The target was a PCP reductase family protein from an Omnitrophica bacterium.

Target sequence: MTDSPKVNADFPWDSDAAAKFQEMLRRMPVFARPMAERPVARKAEQLAVAGGQSAVSVRYLIDAFFEVTPFGFHGPMMTDMEAVGLDYRSFGHPRDYTRG

Starting nanobody, numbered sequentially along the chain: QVQLVESGGGLVQAGGSLRLSCAASERISSFPAMGWFRQAPGKEREFVAAILSSGGSTDYADSVKGRFTISRDNNKNTISLQMNSLKPEDTAVYYCAAASPRDGGTFADIIVHWGQGTQVTVSS

The two are predicted to dock like this:
């Protein structure tokens, strides 16, 4: 059971978004998960609220990952997003490498 | 080899304060994430606080929020943990951690580098 941010206790998540968030976390080393879990969840909930939504959808999960994840981890993040079916390109996040 | 060396641990009475420091052998700006974990006897190592390289975002375990503050000093090449209002349940070995990507990897390939730890003992 992952901890949610305290911005809004029990703020709802679409079941698909919640499941894919957990898949992303499971792909991390156990000790690295806490460094990502709460900041990403908090940001996703903030973005959903700012967007006038009553729940976190996959779009807001993806946006939160891109916003929170330090740039040095974006490559690994995007590779794992592809593996779990988070289609970040469809939500405006090109895989833009300066050399590729 | 990345080396992390903690200092500042010790014995303190409940209600007291301690400041831990972690010195790194490489530039701390090169680590996308750094933080503190702790392990009490007979318990699993648990997350305490993290600081991200971008924007200085921080996060804290619920049990320490409002009492502990993580900070970064790029000039001294250290991160620190200010621990206020200490309680006996804060007694643990505190470990500095730094996370870095592996070239061409996935999240499973993130490397977590650990310090040797510093003992914090809070007497009642």

All structures and binding outcomes described here were computed, and none was measured.

## Design 1: L52F

L52, in the binder's CDR2, rested against target P70. L52F was evaluated for its effect on binding, and the prediction was neutral. Phenylalanine met the same proline and found no other partner, so the larger ring apparently added little. The starting nanobody remained the baseline.

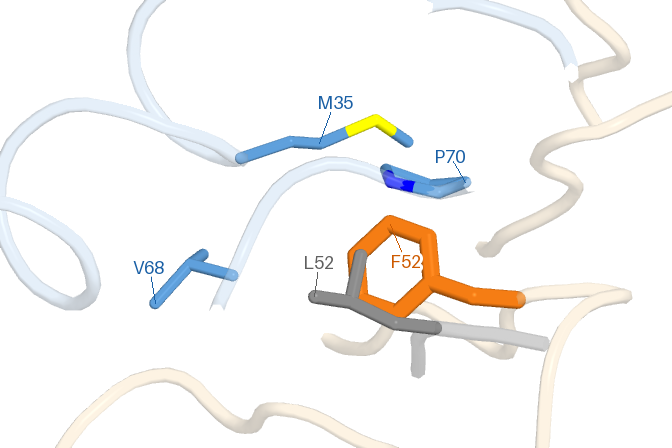
L52F beside target M35, V68 and P70, with the old side chain in gray, the new one in orange and target residues in blue. Each close-up shows one of several predicted models, with close polar atoms joined by dashes; the text counts only contacts that most of the models share.

## Design 2: A99L

A99, in CDR3, touched target F73. Bearing A99L, the binder was predicted to bind much more strongly. Leucine kept F73 and also reached target A32 and M35, while binder F37 gained target P34. The longer side chain probably filled a hydrophobic space that alanine had left open. A99L was carried forward.

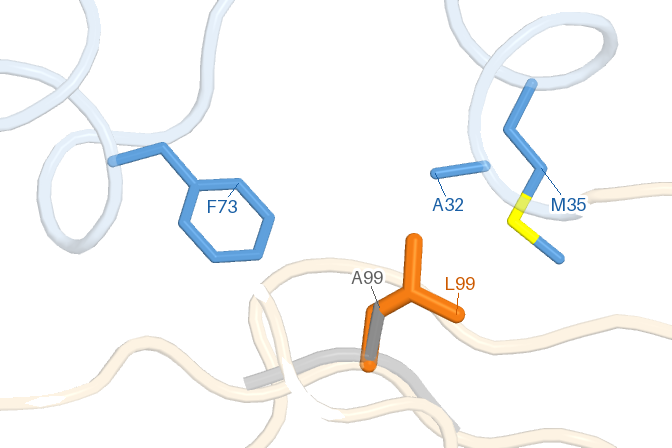
A99L with target A32, M35 and F73.

## Design 3: S57I

S57, in CDR2, had no consistent contact with the target. Relative to the baseline, S57I made the modelled interaction stronger. Isoleucine settled against target V68, plausibly extending the nonpolar interface. Binder D59 also gained a salt bridge to target R38, while binder F47 lost target M35. The baseline became A99L+S57I.

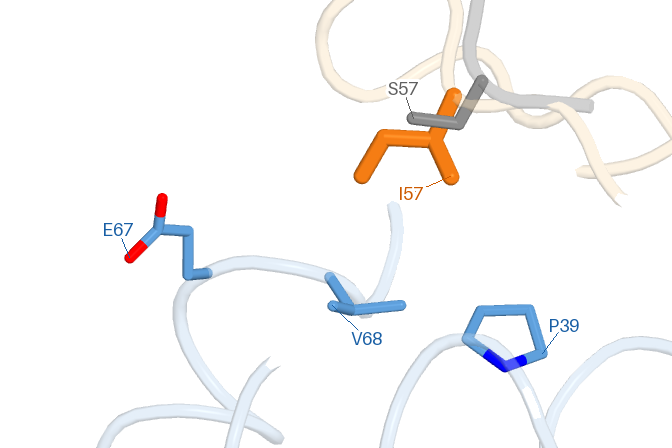
S57I with target P39, E67 and V68.

## Design 4: S54L

S54, in CDR2, formed a hydrogen bond to the backbone of target V68. The model suggested that S54L left affinity lower than before. Leucine lay against target V68, T69 and P70, but its side chain could not make that bond. Among other shifts, binder I57 lost target V68 and binder L99 lost target F73. The added packing apparently did not repay these losses.

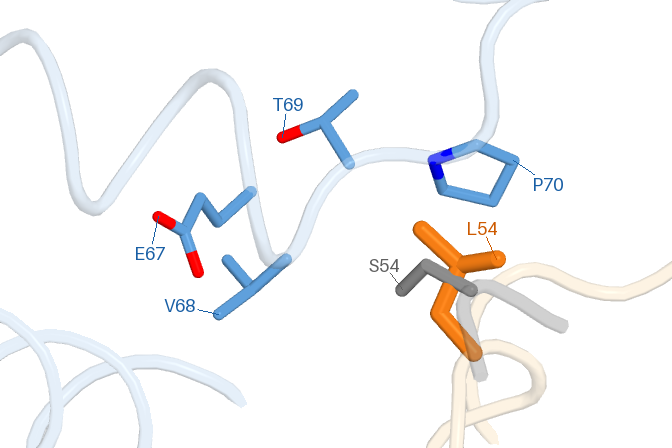
S54L with target E67, V68, T69 and P70.

## Design 5: S100D

S100, in CDR3, only grazed target F73. The binder carrying S100D roughly matched the baseline in predicted binding. Aspartate stayed just as peripheral, which may be why its charge was tolerated. Target T79 traded packing with binder T106 for a hydrogen bond to the backbone of binder G105. The change was not kept.

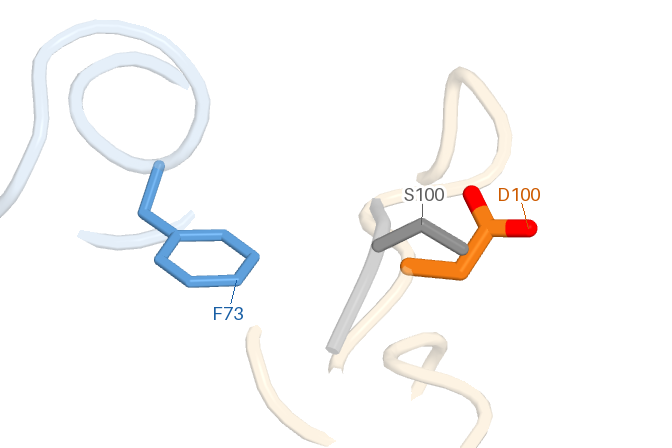
S100D with target F73.

## Design 6: P32S+D59E+G105Y

P32, in CDR1, sat against target P70, G72 and F73. D59, in CDR2, formed salt bridges with target R38 and R42 and touched P39, while G105, in CDR3, skimmed target P76. Evaluated together, the changes were predicted to be strongly unfavorable.

S32 lacked the contact with target G72, E59 kept its bridge to target R42 but not R38, and Y105 made only glancing contacts. Binder L99 also lost target F73. Removing proline may have loosened CDR1, but the cost could not be assigned to one change.

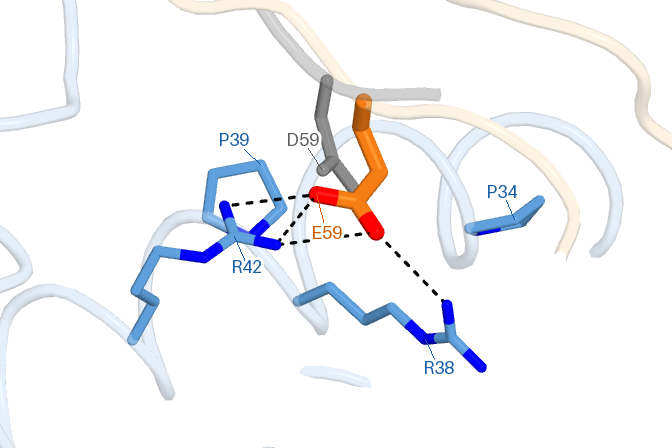
D59E with target P34, R38, P39 and R42.

## Design 7: G105S

Binder G105 lay just within reach of target P76. Bearing G105S, the binder was expected to bind with about the same strength. Serine brushed target G75, P76 and T79, apparently too lightly to matter in this setting. Glycine was retained.

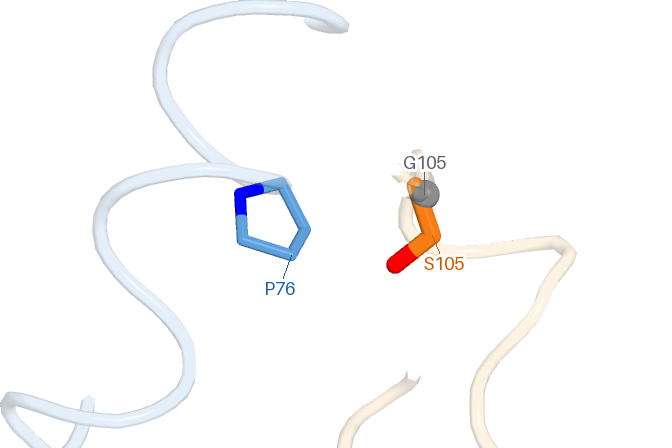
G105S with target P76.

## Design 8: I110L

I110, in CDR3, was seated against target P29 and F73. Relative to the baseline, I110L made the computed interaction far weaker. Leucine kept both partners, but binder P32 lost target G72 and binder L99 lost target F73, despite contacts gained elsewhere. Moving the side chain's branch point may have upset the close fit around target F73, even with size and hydrophobicity conserved.

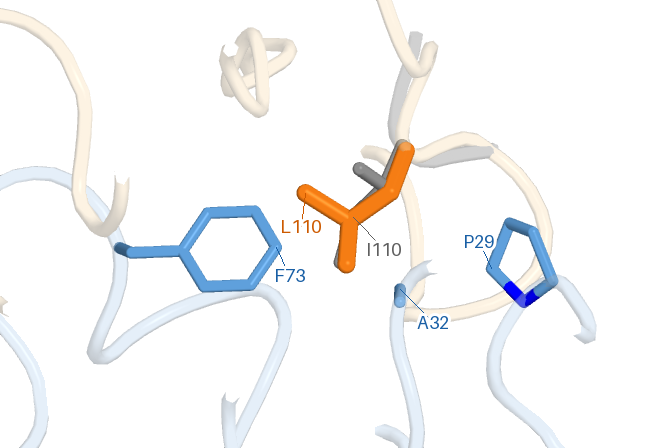
I110L with target P29, A32 and F73.

## Design 9: F107E

F107, in CDR3, nestled among target M24, R27, M28, P76, M77 and D80, and its backbone hydrogen-bonded to D80. The model suggested that F107E left affinity far lower. The binder could not be placed reliably, so no new contacts could be read. A carboxylate was probably a costly replacement for an aromatic ring in this methionine-rich pocket.

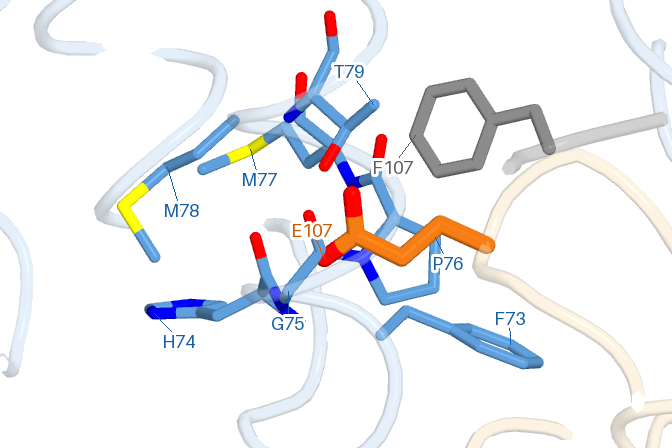
F107E laid onto the baseline's pose, with target residues F73 through T79.

## Design 10: F107P

Binder F107 occupied that same pocket, with its backbone bonded to target D80. The binder carrying F107P fell far short of the baseline in predicted binding. Proline made no lasting contact, the pose shifted, and binder T106 lost target T79 and D80. Nonpolar character alone seemed insufficient: proline lacks the reach of phenylalanine, restricts the loop and has no backbone NH to donate.

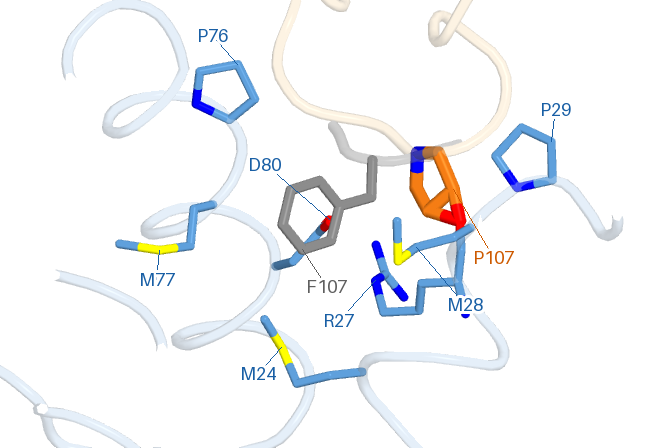
F107P with target M24, R27, M28, P76, M77 and D80.

## Design 11: P32I+L99M+I110Y

Binder P32, L99 and I110 all touched target F73. They also met target P70 and G72, A32 and M35, and P29, respectively. The computed call on the combination was strongly unfavorable. No dependable pose emerged. Reshaping three side chains around one ring may have crowded it, although their separate effects were unresolved.

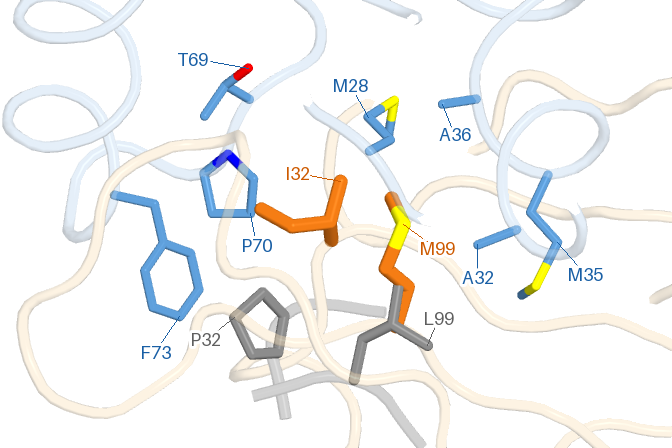
L99M and P32I with target A32, M35, P70 and F73.

## Design 12: D59Q+P101W+A108W

Binder D59 paired with target R38 and R42. In CDR3, P101 leaned on target F73, and A108 shared a backbone-to-backbone hydrogen bond with target R27. Bearing all three substitutions, the binder was predicted to bind much less strongly. Its placement was too uncertain to give contacts. The lost negative charge, either bulky tryptophan or their combination could have been responsible.

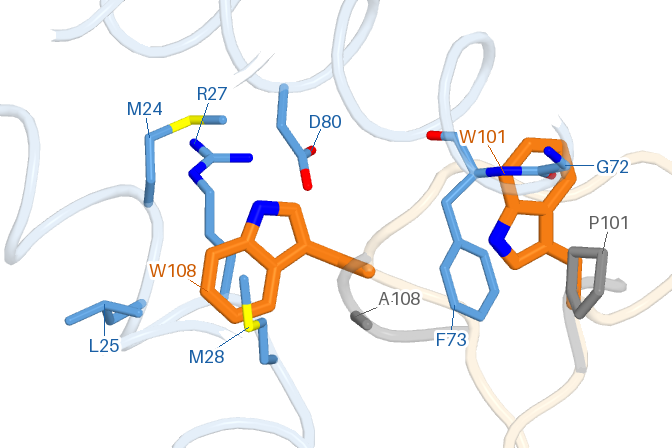
A108W and P101W laid onto the baseline's pose, with target M24, R27, M28, G72 and F73.

## Design 13: L52V+S54Y+I110T

Binder L52 lightly touched target M35, V68 and P70. Binder S54 bonded to the backbone of target V68, and binder I110 met target P29 and F73. Relative to the baseline, the three changes made the modelled interaction far weaker.

V52 rested on target P70 and T110 kept both partners, but Y54 found no stable contact. The framework also lost contacts with target F31, P34 and R38. The missing serine hydrogen bond and a polar threonine in a nonpolar site were plausible causes, neither isolated here.

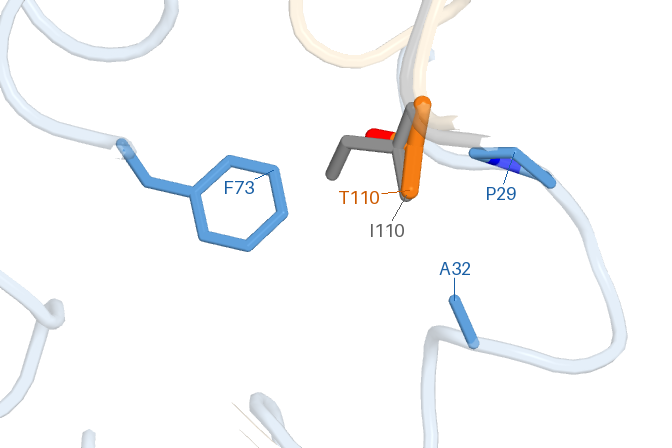
I110T with target P29, A32 and F73.

## Design 14: S53N+G105S+A108F

S53, in CDR2, grazed target P70, binder G105 grazed target P76, and binder A108 made its backbone bond with target R27. The model suggested that the combination left affinity far lower than before. It gave no trustworthy pose. Since G105S alone had been neutral on this baseline, suspicion fell on S53N or A108F, perhaps through crowding beside binder F107.

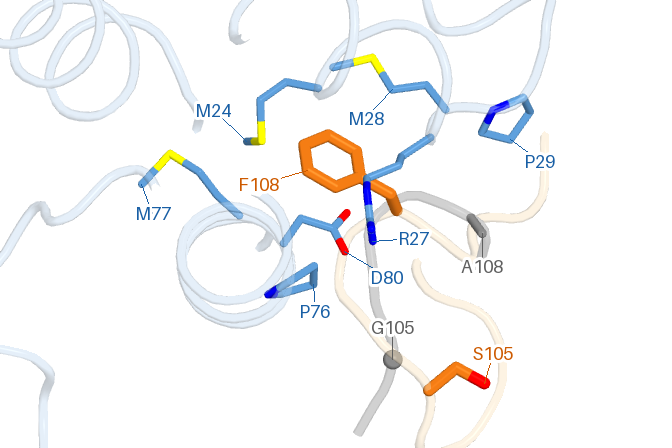
A108F and G105S laid onto the baseline's pose, with target R27, M28, P29, P76 and D80.

## Design 15: A108G

Binder A108 held target R27 through the backbone. The binder carrying A108G was about level with the baseline in predicted binding. Glycine preserved the hydrogen bond, although binder F107 lost its packing against target R27 and D80. The methyl group appeared dispensable, but the baseline kept alanine.

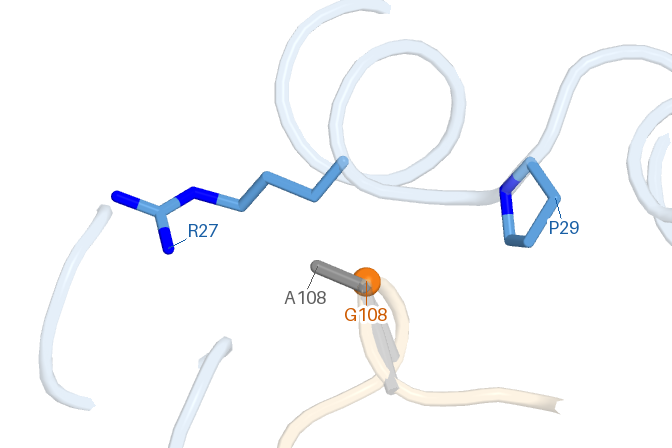
A108G with target R27 and P29.

## Design 16: P101A+R102P+I111T

In CDR3, P101 touched target F73, while R102 and I111 had no persistent target contact. The changes were evaluated together, and the prediction was favorable. A101 still met target F73, and P102 and T111 stayed out of steady contact, so the contacts did not explain the gain. Moving the proline may have suited the loop's bound shape, but no change could be credited alone. All three joined the baseline.

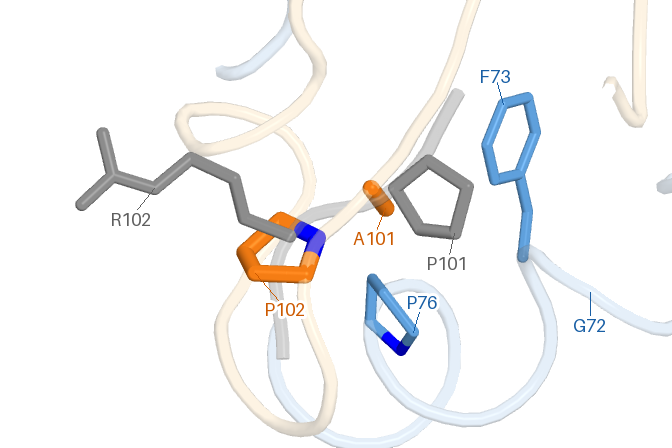
P101A and R102P with target G72, F73 and P76.

## Design 17: G105S

In the revised CDR3, G105 skimmed target G75, P76 and T79. Bearing G105S, this binder was predicted to bind less strongly. Serine made the same faint contacts, while binder T106 lost target D80. The change had been neutral in design 7, so the revised loop may have depended more on glycine's backbone freedom.

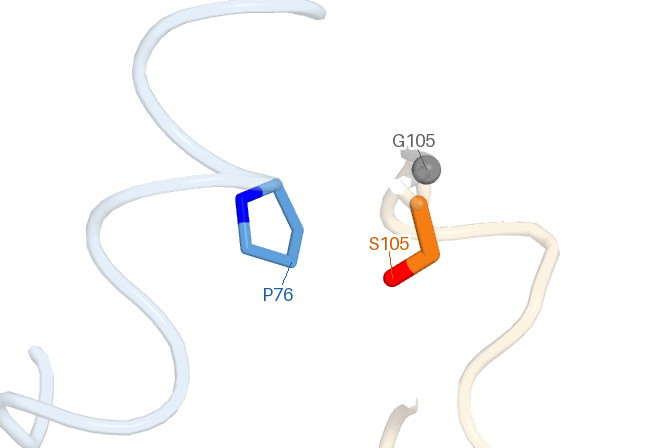
G105S beside target P76.

## Design 18: S54Y+L99P+T106R

Binder S54 bonded to the backbone of target V68, and binder L99 spanned target A32, M35 and F73. T106, in CDR3, lay against target T79 and D80. Relative to the baseline, the combination made the predicted interaction far weaker.

Y54 lost the hydrogen bond, P99 kept only target M35, and R106 made only marginal contacts. Binder I57 also lost target V68. Much of the packing gained in designs 2 and 3 was gone, which probably contributed, though the three effects could not be separated.

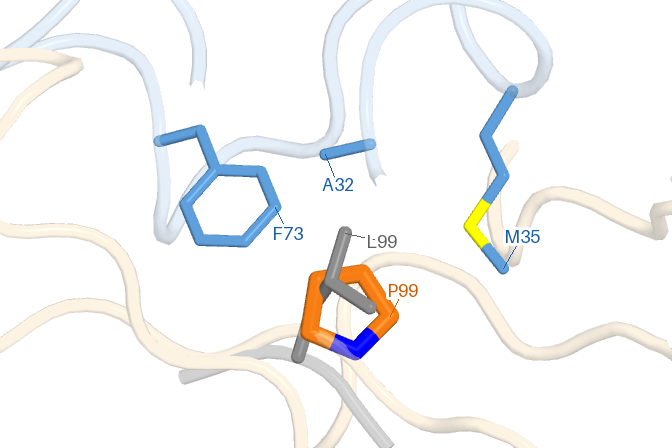
L99P with target A32, M35 and F73.

## Design 19: G35E

G35, in the binder's CDR1, had only slight contact with target M35. The model suggested that G35E left affinity about where it was. Glutamate brushed target F31, A32, P34 and M35. Binder F37 and R45 lost packing on that patch, while binder L52 and D59 gained contacts, possibly offsetting the loss. The change was not kept.

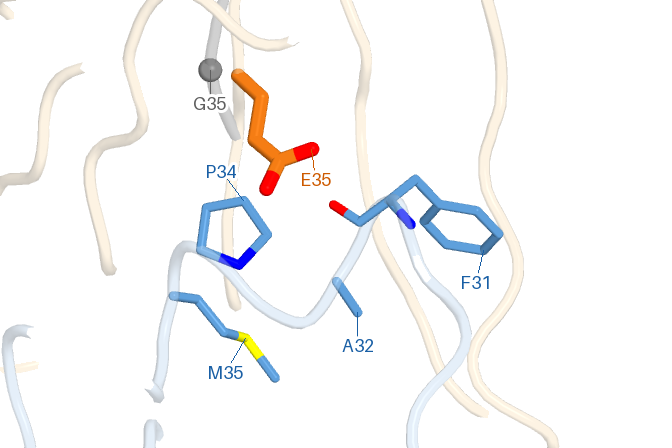
G35E with target F31, A32, P34 and M35.

## The final design

The best overall was design 16, carrying S57I+A99L+P101A+R102P+I111T. It was predicted to bind far better than the starting nanobody, and its interface was modelled with confidence.

Final sequence: QVQLVESGGGLVQAGGSLRLSCAASERISSFPAMGWFRQAPGKEREFVAAILSSGGITDYADSVKGRFTISRDNNKNTISLQMNSLKPEDTAVYYCAALSAPDGGTFADITVHWGQGTQVTVSS

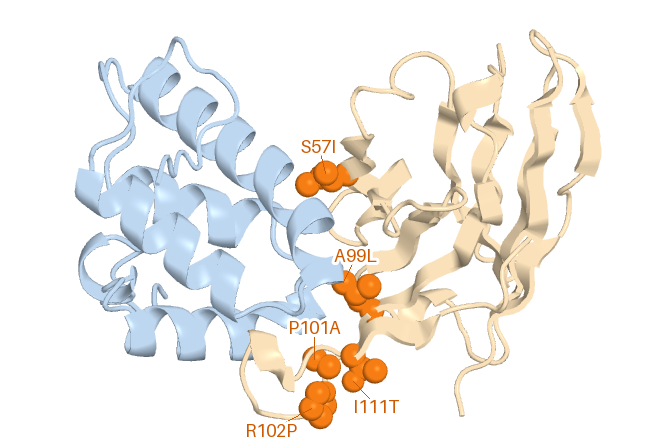
The whole final complex, with the target in pale blue, the binder in pale orange and side chains that differ from the start as orange spheres.

## What the predictions favored

The predictions favored closely fitted hydrophobic side chains in CDR3. Binder F107 placed a large nonpolar ring among target M24, M28, P76 and M77. Leucine at binder position 99, the clearest single gain, linked target A32 and M35 to F73, around which binder P32, A101 and I110 also gathered. Binder I57 extended the nonpolar surface to target V68, and framework F37, R45, F47 and W114 covered the patch around target F31 and P34.

The favored polar contacts were hydrogen bonds from binder S54 to the backbone of target V68, and between the backbones of binder F107 and A108 and target D80 and R27, respectively. Binder D59 and D62 paired with target R42 and R38, although neither acid was tested alone.

The predictions argued against glutamate or proline at binder position 107, leucine in place of S54, and even the conservative I110L. They also preferred glycine at 105 in the final loop. Large aromatics at binder positions 54, 101, 105, 108 and 110 appeared only in combinations with much weaker predicted binding, so they warranted caution without being individually ruled out.